The target was vacuolar protein-sorting-associated protein 25 (vps25) from Dictyostelium discoideum.

Target sequence: MSNQVFQFPPYYHKEPFFTIQPILNTRKKQFQMWQDLILQYCRYYKIYELDINESIKSNSVLFNNEKINRKLSREALKSIIDDIIENGFAEWVDKEKEKEKEKDKDNNNNNRVLIMWRKPDEWASLIYKWVADCGLLNTVLTVWEIQNGDDSKKQEFHQLNTTILMKSLKVLEKQSKCQTFSQDENVGVKFFSI

Starting antibody Fv, numbered sequentially along each chain: VH: QVQLQESGPGLVKPSETLSLTCTVSGGSISSYYWTWIRQPPGKGLEWIGYIYYSGSTDYNPSLKSRATISVDTSKNQFSLKLSSVTAADTAVYYCARDTYYYDSSGWDDAFDIWGQGTLVTVSS VL: AIQMTQSPSSLSASVGDRVTITCRASQGIRNYLGWYQQKPGKAPKLLIYAASSLQSGVPSRFAGRGSGTDFTLTISSLQPEDFATYYCLQDYNYPWTFGQGTKVEIK

Computed backbone of the complex, before any changes:
Amino acid sequence: MSNQVFQFPPYYHKEPFFTIQPILNTRKKQFQMWQDLILQYCRYYKIYELDINESIKSNSVLFNNEKINRKLSREALKSIIDDIIENGFAEWVDKEKEKEKEKDKDNNNNNRVLIMWRKPDEWASLIYKWVADCGLLNTVLTVWEIQNGDDSKKQEFHQLNTTILMKSLKVLEKQSKCQTFSQDENVGVKFFSI
Amino acid sequence: QVQLQESGPGLVKPSETLSLTCTVSGGSISSYYWTWIRQPPGKGLEWIGYIYYSGSTDYNPSLKSRATISVDTSKNQFSLKLSSVTAADTAVYYCARDTYYYDSSGWDDAFDIWGQGTLVTVSS
Amino acid sequence: AIQMTQSPSSLSASVGDRVTITCRASQGIRNYLGWYQQKPGKAPKLLIYAASSLQSGVPSRFAGRGSGTDFTLTISSLQPEDFATYYCLQDYNYPWTFGQGTKVEIK
């Protein structure tokens, strides 16, 4: 498994896939296929953030198919990412851009994107079930123990991105299923029976 | 081999809600568009609407106020509800898979797999 | 919505005949057109996508042509299993719309 490479779908090898389609309905389908591919690729390699500039500069295999000599342009990649964000599977990491710059779609600061191939509420359910199954309700865990502890090694959320993990704990906190505590630079979490 | 099967009541009273489910077997519902199409007896085909497996939908404007398509990925199913039915809604209802095709000139969609169809009659 | 008009509405032909069915769109749809075959009591079956591309497993006697607004389906040598109703479908813009159908009867 760790020595395997991601198997690209047949459509990744078709030249028109790398050119933004002019017809809106066709482009919607193209963007859904790019969303699926990006999410599956990131899930396979446990990638939680993409850097658009680095992906383009490094000729990342996700966006550059050398066999057919085709790659996404920067503008195409940004358009696809914007669509993924609109669908709730990604968000910009840099926060300065979101308030007044919604009117300016070509914000040069939009570069790092958080990829949520599983949404925070789904992660929340997995974490809460694991806590309950392990008999850890009404005890205090650190965020580090959830993320990196030996007891979580078999769980999909093992080594989960900290931003996504905190979002997931906020979901549980709004449901009264946990409460977080700050402790120096660490965060503790107490999970409750309901 | 992927197969689609429609299920639901064959008789629905006027003003009530028609409810159908399409079960996908031999393959996954993920990564596809799923569509409902109907055909009144002896007449042509009418596209009702689609759902993408992630939940995104669109509908024929003629039915948009009354139609709801939903998906349950855990059951490998998608469904149609059509409210406030009349005799004009009597038809064979088909579910279909929307598949993408590519060539050197671009791509196109087509319905490559259809269910067998189920007749729904709206009558008192 | 884009209207699709087929002609003729029905035809009768003998085995071995060349049959041509036309489909006209109310506006340009490039090559976003499919052809479907429906036998009595059965679901439609995909024959042609993208106006001219033959679906896997469909006999080569079926051919689609056209772009823009005017499209044809040709059966080069009609076989007994080809009697059916044929529909075109535009997938250029929502709502997707079918033609009214062309019934092919074999004498």

All structures and changes in binding described here were predicted by computation, and none was checked by experiment.

## Round 1: VH D58N and S105T

With VH D58N and S105T in place, predicted binding was as poor as for the starting design. D58N removed a negative charge from CDR-H2 while keeping the side chain's size, and S105T added a methyl group in CDR-H3. The antibody could not be placed reliably on the target with or without these substitutions, so there were no contacts to compare. The starting sequence remained the working design.

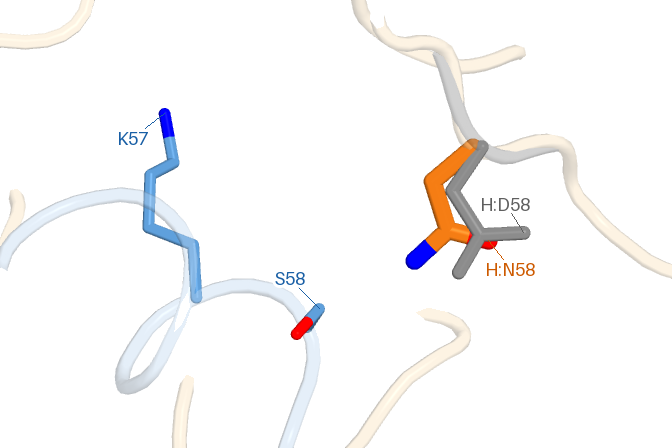
VH D58N near target Lys57 and Ser58, with the old binder laid onto the new pose, the old side chain in gray, the new one in orange and target residues in blue. Dashes in these pictures mark polar contacts in a single prediction; the description keeps to bonds found in a majority of the models.

## Round 2: VH D58N and D103T

Here VH D58N was examined together with VH D103T, and predicted binding stayed just as poor. The pair replaced acidic side chains in CDR-H2 and CDR-H3 with neutral, polar ones. Shedding this negative charge produced no dependable binding mode, and neither substitution was kept.

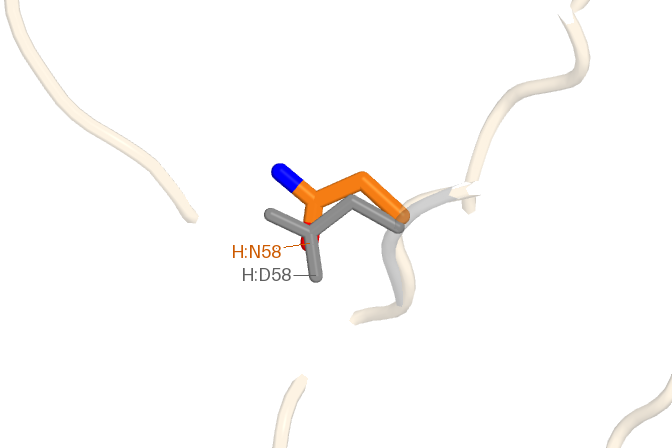
VH D58N, with the old binder laid onto the new pose and no target residue near enough to draw.

## Round 3: VH D58N and VL A50D

By prediction, VH D58N and VL A50D left the antibody binding as poorly as before. In effect, they moved a negative charge from CDR-H2 to CDR-L2. How the antibody would sit on the target was still unresolved, and the working design was unchanged.

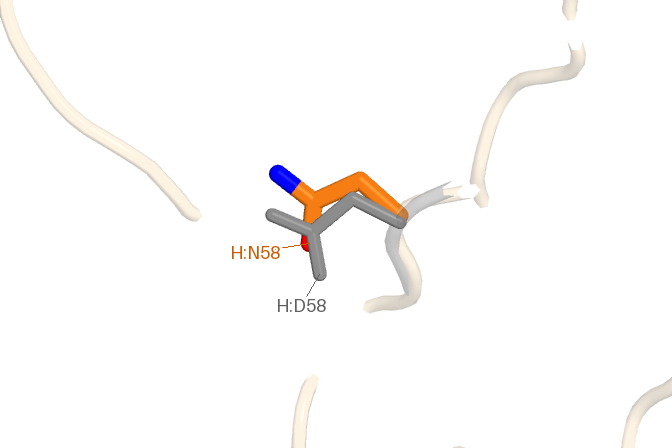
VH D58N in an overlay of the old binder on the new pose, with no target residue within drawing distance.

## Round 4: VH S31Y and D109E

Under VH S31Y and D109E, predicted affinity moved sharply upward. The antibody now took up a defined position on the target. In CDR-H1, Tyr31 lay against target Pro9, Pro10 and Tyr11, while in CDR-H3, Glu109 rested against target Lys29 and formed a salt bridge with it.

An aromatic ring offers proline and tyrosine rings a broad surface that serine cannot, and glutamate carries its charge farther out than aspartate. Either could have helped, but the substitutions came together and the old residues had no trustworthy contacts for comparison. Both entered the working design.

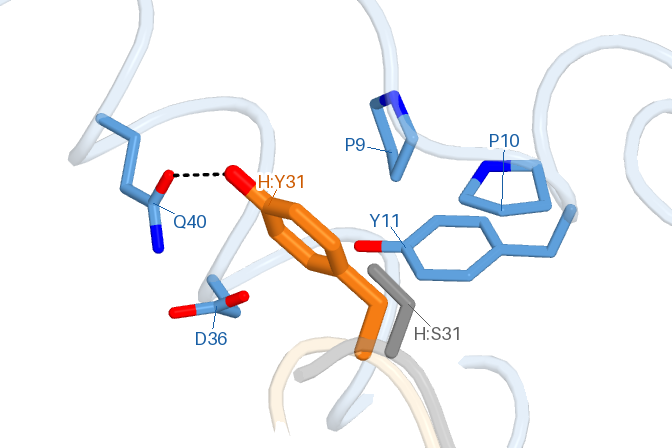
VH S31Y with target Pro9, Pro10, Tyr11, Asp36 and Gln40, the old binder superimposed on the new pose.

## Round 5: VH S56E, T99Y and Y102K

With VH S56E, T99Y and Y102K in place, modelled binding was about the same as for the working design. VH Glu56 leaned on target Gln32 as the serine had. VH Tyr99 only grazed target Lys14, where the threonine had made no lasting contact. VH Lys102 kept the tyrosine's contact with target Pro16 and added a salt bridge to target Glu15.

Elsewhere, the gains included a salt bridge from VH Asp58 to target Lys28, but VH Trp107 drew away from target Gln21 and Gln30. New polar contacts may have been offset by lost packing. The set was not retained.

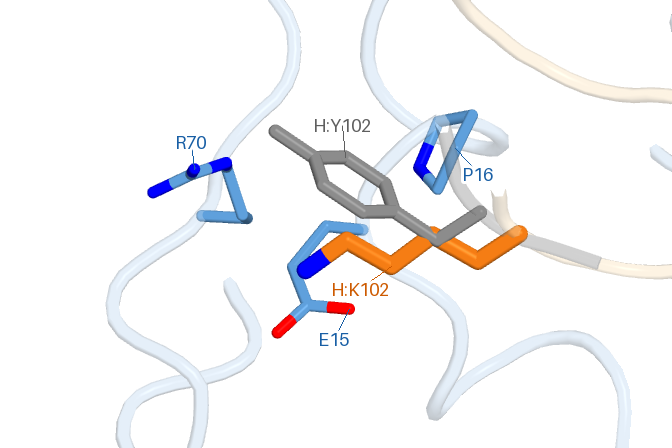
VH Y102K with target Glu15, Pro16 and Arg70.

## Round 6: VH D103N

This round examined VH D103N alone, and computed binding was essentially unaffected. Neither aspartate nor asparagine engaged the target consistently, suggesting that the charge at this CDR-H3 position mattered little. Polar contacts shifted elsewhere: VH Tyr52 gained a hydrogen bond to target Asp36, for example, while VL Asn93 lost its bond to target Asn25. The working design kept VH Asp103.

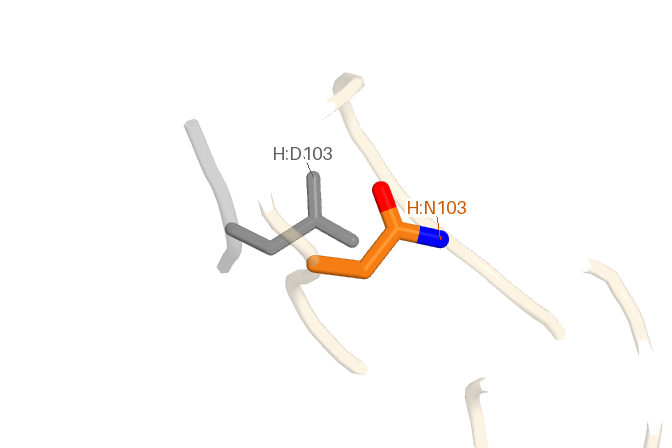
VH D103N, with no target residue close enough to be shown.

## Round 7: VH Y31W, S56E and T99Y

VH Y31W, S56E and T99Y were predicted to leave the antibody binding about as tightly as before. VH Trp31 kept the tyrosine's contacts with target Pro9, Pro10 and Tyr11 and also reached Phe6, Asp36 and Gln40. VH Glu56 stayed against target Gln32, and VH Tyr99 again just brushed target Lys14.

Meanwhile, VH Tyr33 lost its hydrogen bond to the backbone of target Lys29, and CDR-L3 gave up contacts with target Ile23 and Asn25. A flat result for a combination cannot show whether each substitution was neutral or whether their effects cancelled. The working design stayed as it was.

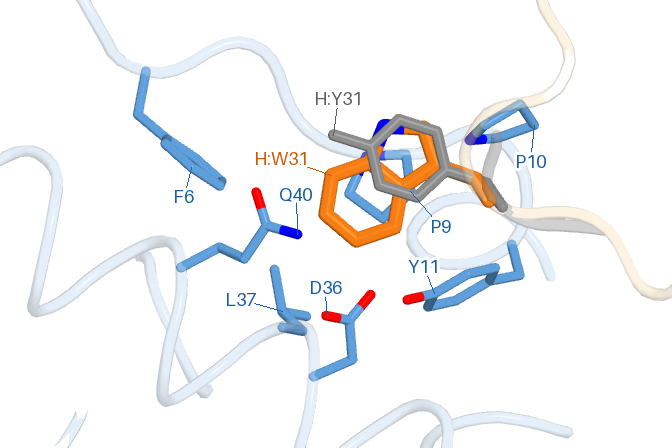
VH Y31W with target Phe6, Pro9, Pro10, Tyr11, Asp36, Leu37 and Gln40.

## Round 8: VH Y31W

Under VH Y31W alone, expected affinity rose. Where tyrosine had covered target Pro9, Pro10 and Tyr11, tryptophan also spread over target Phe6 and the helical residues Asp36, Leu37 and Gln40. In addition, VH Tyr52 gained a hydrogen bond to target Asp36.

The larger indole ring probably helped by spanning the target's N-terminal segment and the neighboring helix, burying more nonpolar surface. This time the gain could be assigned to a single substitution, which suggested that its companions in round 7 had masked the benefit. VH Trp31 was carried forward.

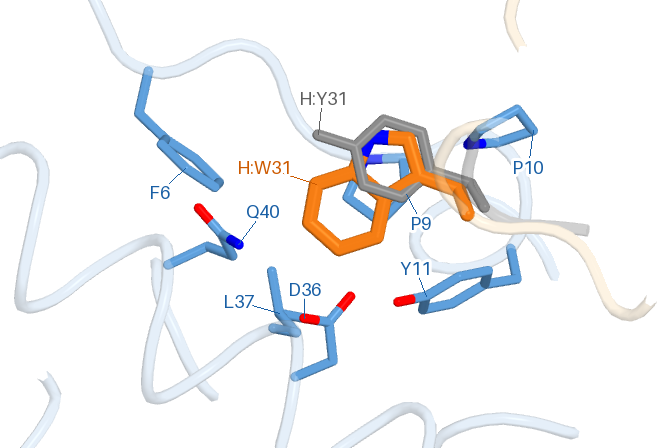
VH Y31W among target Phe6, Pro9, Pro10, Tyr11, Asp36, Leu37 and Gln40.

## Round 9: VH S56E and D103N

With VH S56E and D103N in place, predicted binding was probably weaker than for the working design. VH Glu56 touched target Gln32 as the serine had, and VH residue 103 still had no stable partner on the target. VH Tyr102 even picked up a contact with target Glu15. These contacts did not explain the apparent decline, and the pair was set aside.

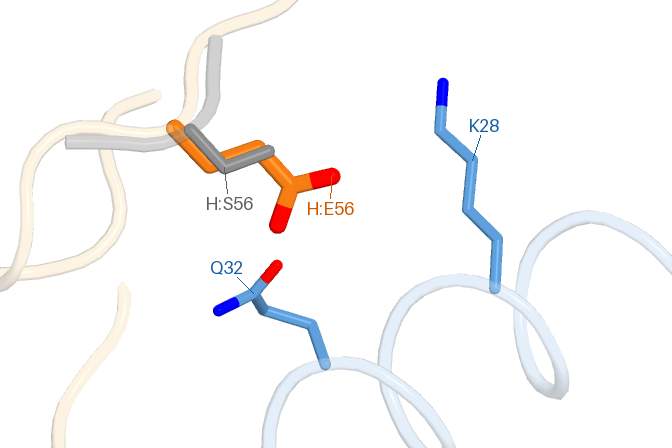
VH S56E with target Lys28 and Gln32.

## Round 10: VH S56E and Y102K

Here VH S56E was examined with VH Y102K, and modelled binding was little affected. VH Glu56 added a hydrogen bond to its contact with target Gln32. VH Tyr102 had rested on target Lys14 and Pro16, whereas the lysine kept only Pro16 and sat near the positive charge of target Arg70.

The salt bridge to target Glu15 seen in round 5 did not form, showing that a flexible lysine need not find the same partner in every variant. Charge repulsion may have offset the new hydrogen bond. Neither substitution was kept.

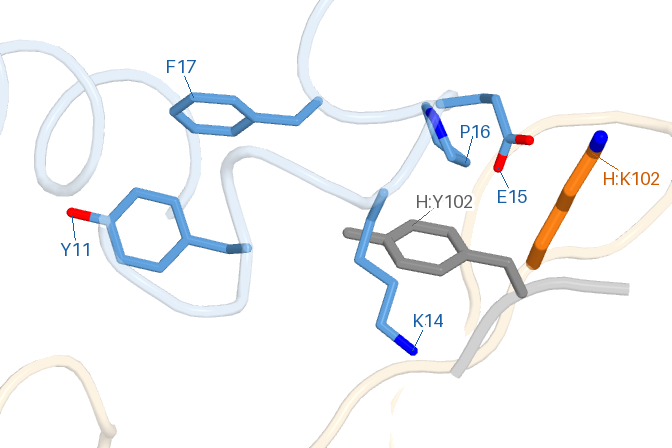
VH Y102K with target Tyr11, Lys14, Glu15, Pro16 and Phe17.

## Round 11: VH T99Y, Y102K, S105H and E109D

In the prediction, VH T99Y, Y102K, S105H and E109D left the antibody binding more tightly. Unlike the threonine, VH Tyr99 hydrogen-bonded to target Lys14. VH Lys102 gave up the tyrosine's contact with that lysine but lay along target Glu15 and Pro16, forming a salt bridge to Glu15. VH His105, like the serine, made no persistent contact. VH Asp109, a return to the starting residue, lost the glutamate's packing against target Lys29 but preserved the salt bridge.

Nearby, VH Tyr100 left target Met33, settled against target Lys14 and gained backbone-mediated hydrogen bonds with target Lys14 and Phe17. CDR-H3 as a whole seemed to fit this stretch better, though no individual substitution could be credited. All four joined the working design.

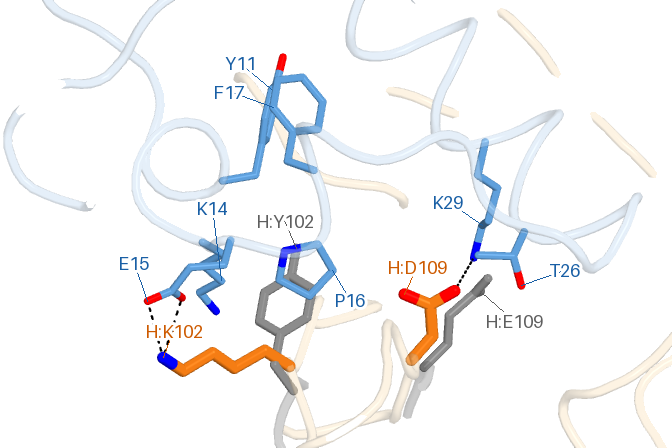
VH Y102K and E109D with target residues including Lys14, Glu15, Pro16 and Lys29.

## Round 12: VH Y101E

Under VH Y101E, computed affinity hardly moved. The tyrosine had only skimmed target Lys14, and the glutamate formed a salt bridge with it. Among other shifts, VH Tyr53 gained a hydrogen bond to target Gln40, but VH Asp58 lost its salt bridge to target Lys28 and VH Trp31 slipped off target Phe6.

The gains and losses may have balanced. Charged groups must also shed water to pair, so a new salt bridge often brings little net benefit. VH Tyr101 stayed.

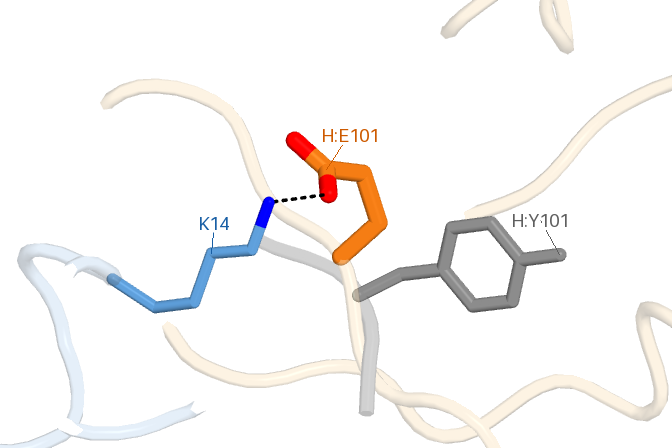
VH Y101E with target Lys14.

## Round 13: VH Y33W and VL Y92W

With VH Y33W and VL Y92W in place, expected binding roughly matched that of the working design. VH Trp33 still lay against target Lys29, Gln32 and Met33, but lacked the tyrosine's hydrogen bond to the Lys29 backbone. VL Trp92 kept the contact with target Ile23 and added a hydrogen bond from its own backbone to target Asn25. The salt bridge from VH Asp58 to target Lys28 was among the losses elsewhere.

In contrast to VH position 31, the larger rings covered only the residues that tyrosine already reached, which may explain the lack of gain. Neither was adopted.

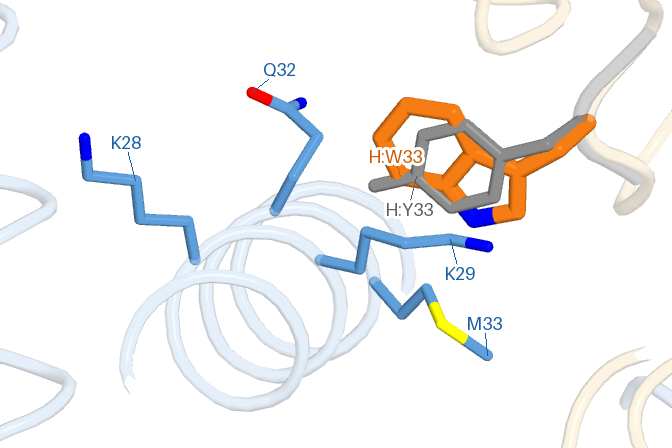
VH Y33W with target Lys28, Lys29, Gln32 and Met33.

## Round 14: VH S56E, D103N and S104P

Here VH S56E, D103N and S104P were examined, and predicted binding was largely unaffected. VH Glu56 hydrogen-bonded to target Gln32, which the serine had merely touched. VH positions 103 and 104 had no sustained target contact before or after, and any stiffening of the loop by proline brought no evident net benefit. VH Tyr32 gained packing against target Pro10, while VH Trp31 and Lys102 lost packing against target Leu37 and Glu15, respectively. The substitutions were not carried forward.

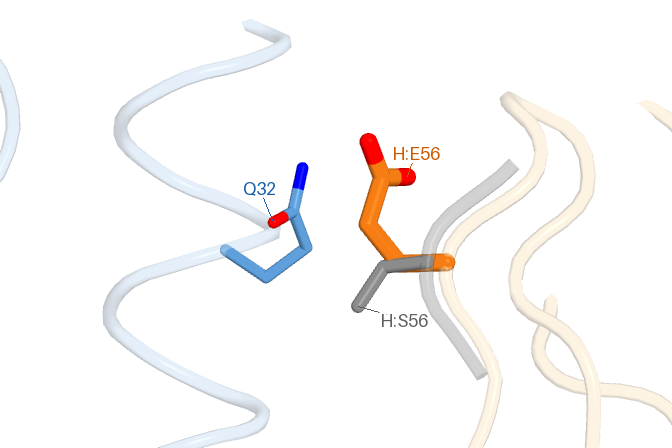
VH S56E with target Gln32.

## What the predictions favored

The best design was the one from round 11, predicted to bind far better than the start, with moderate confidence in its modelled interface. Its net substitutions were VH S31W, T99Y, Y102K and S105H.

Final sequence: VH: QVQLQESGPGLVKPSETLSLTCTVSGGSISWYYWTWIRQPPGKGLEWIGYIYYSGSTDYNPSLKSRATISVDTSKNQFSLKLSSVTAADTAVYYCARDYYYKDSHGWDDAFDIWGQGTLVTVSS VL: AIQMTQSPSSLSASVGDRVTITCRASQGIRNYLGWYQQKPGKAPKLLIYAASSLQSGVPSRFAGRGSGTDFTLTISSLQPEDFATYYCLQDYNYPWTFGQGTKVEIK

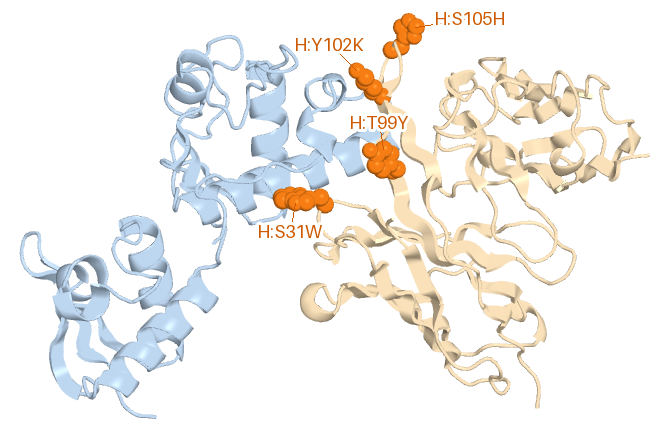
The whole final complex, with the target in pale blue, the binder in pale orange and the side chains that differ from the start as orange spheres.

Most clearly, the predictions favored a large aromatic side chain at VH position 31, with tryptophan ahead of tyrosine, spanning the target's Phe6 to Tyr11 segment and its Asp36 to Gln40 helical face. In CDR-H3, they favored a combination that gave target Lys14 a hydrogen-bonding partner in VH Tyr99 and target Glu15 a positive partner in VH Lys102. Acidic residues at VH positions 98 and 109 paired with target Lys29, and either aspartate or glutamate made that bridge from 109.

Aromatic residues carried much of the remaining interface, although most were never varied. VH Tyr33, Tyr50, Tyr52 and Tyr53 lined the target helix from Lys29 to Asp36, and VH Tyr100 and Trp107 covered the surface around target Pro16 and Phe17. VL Tyr32, Tyr92 and Tyr94 met target Ile23 and Asn25, helped by VL Arg30 and Asn93, while VH Asp58 paired with target Lys28.

The predictions gave no reason to enlarge VH Tyr33 or VL Tyr92, to make VH position 101 acidic, or to alter the noncontacting VH positions 103 and 104. They leaned toward avoiding glutamate at VH position 56, which appeared only in combinations that were neutral or probably weaker. Overall, they favored wider aromatic coverage and a CDR-H3 matched to the target's charges over new polar contacts that came at the expense of existing ones.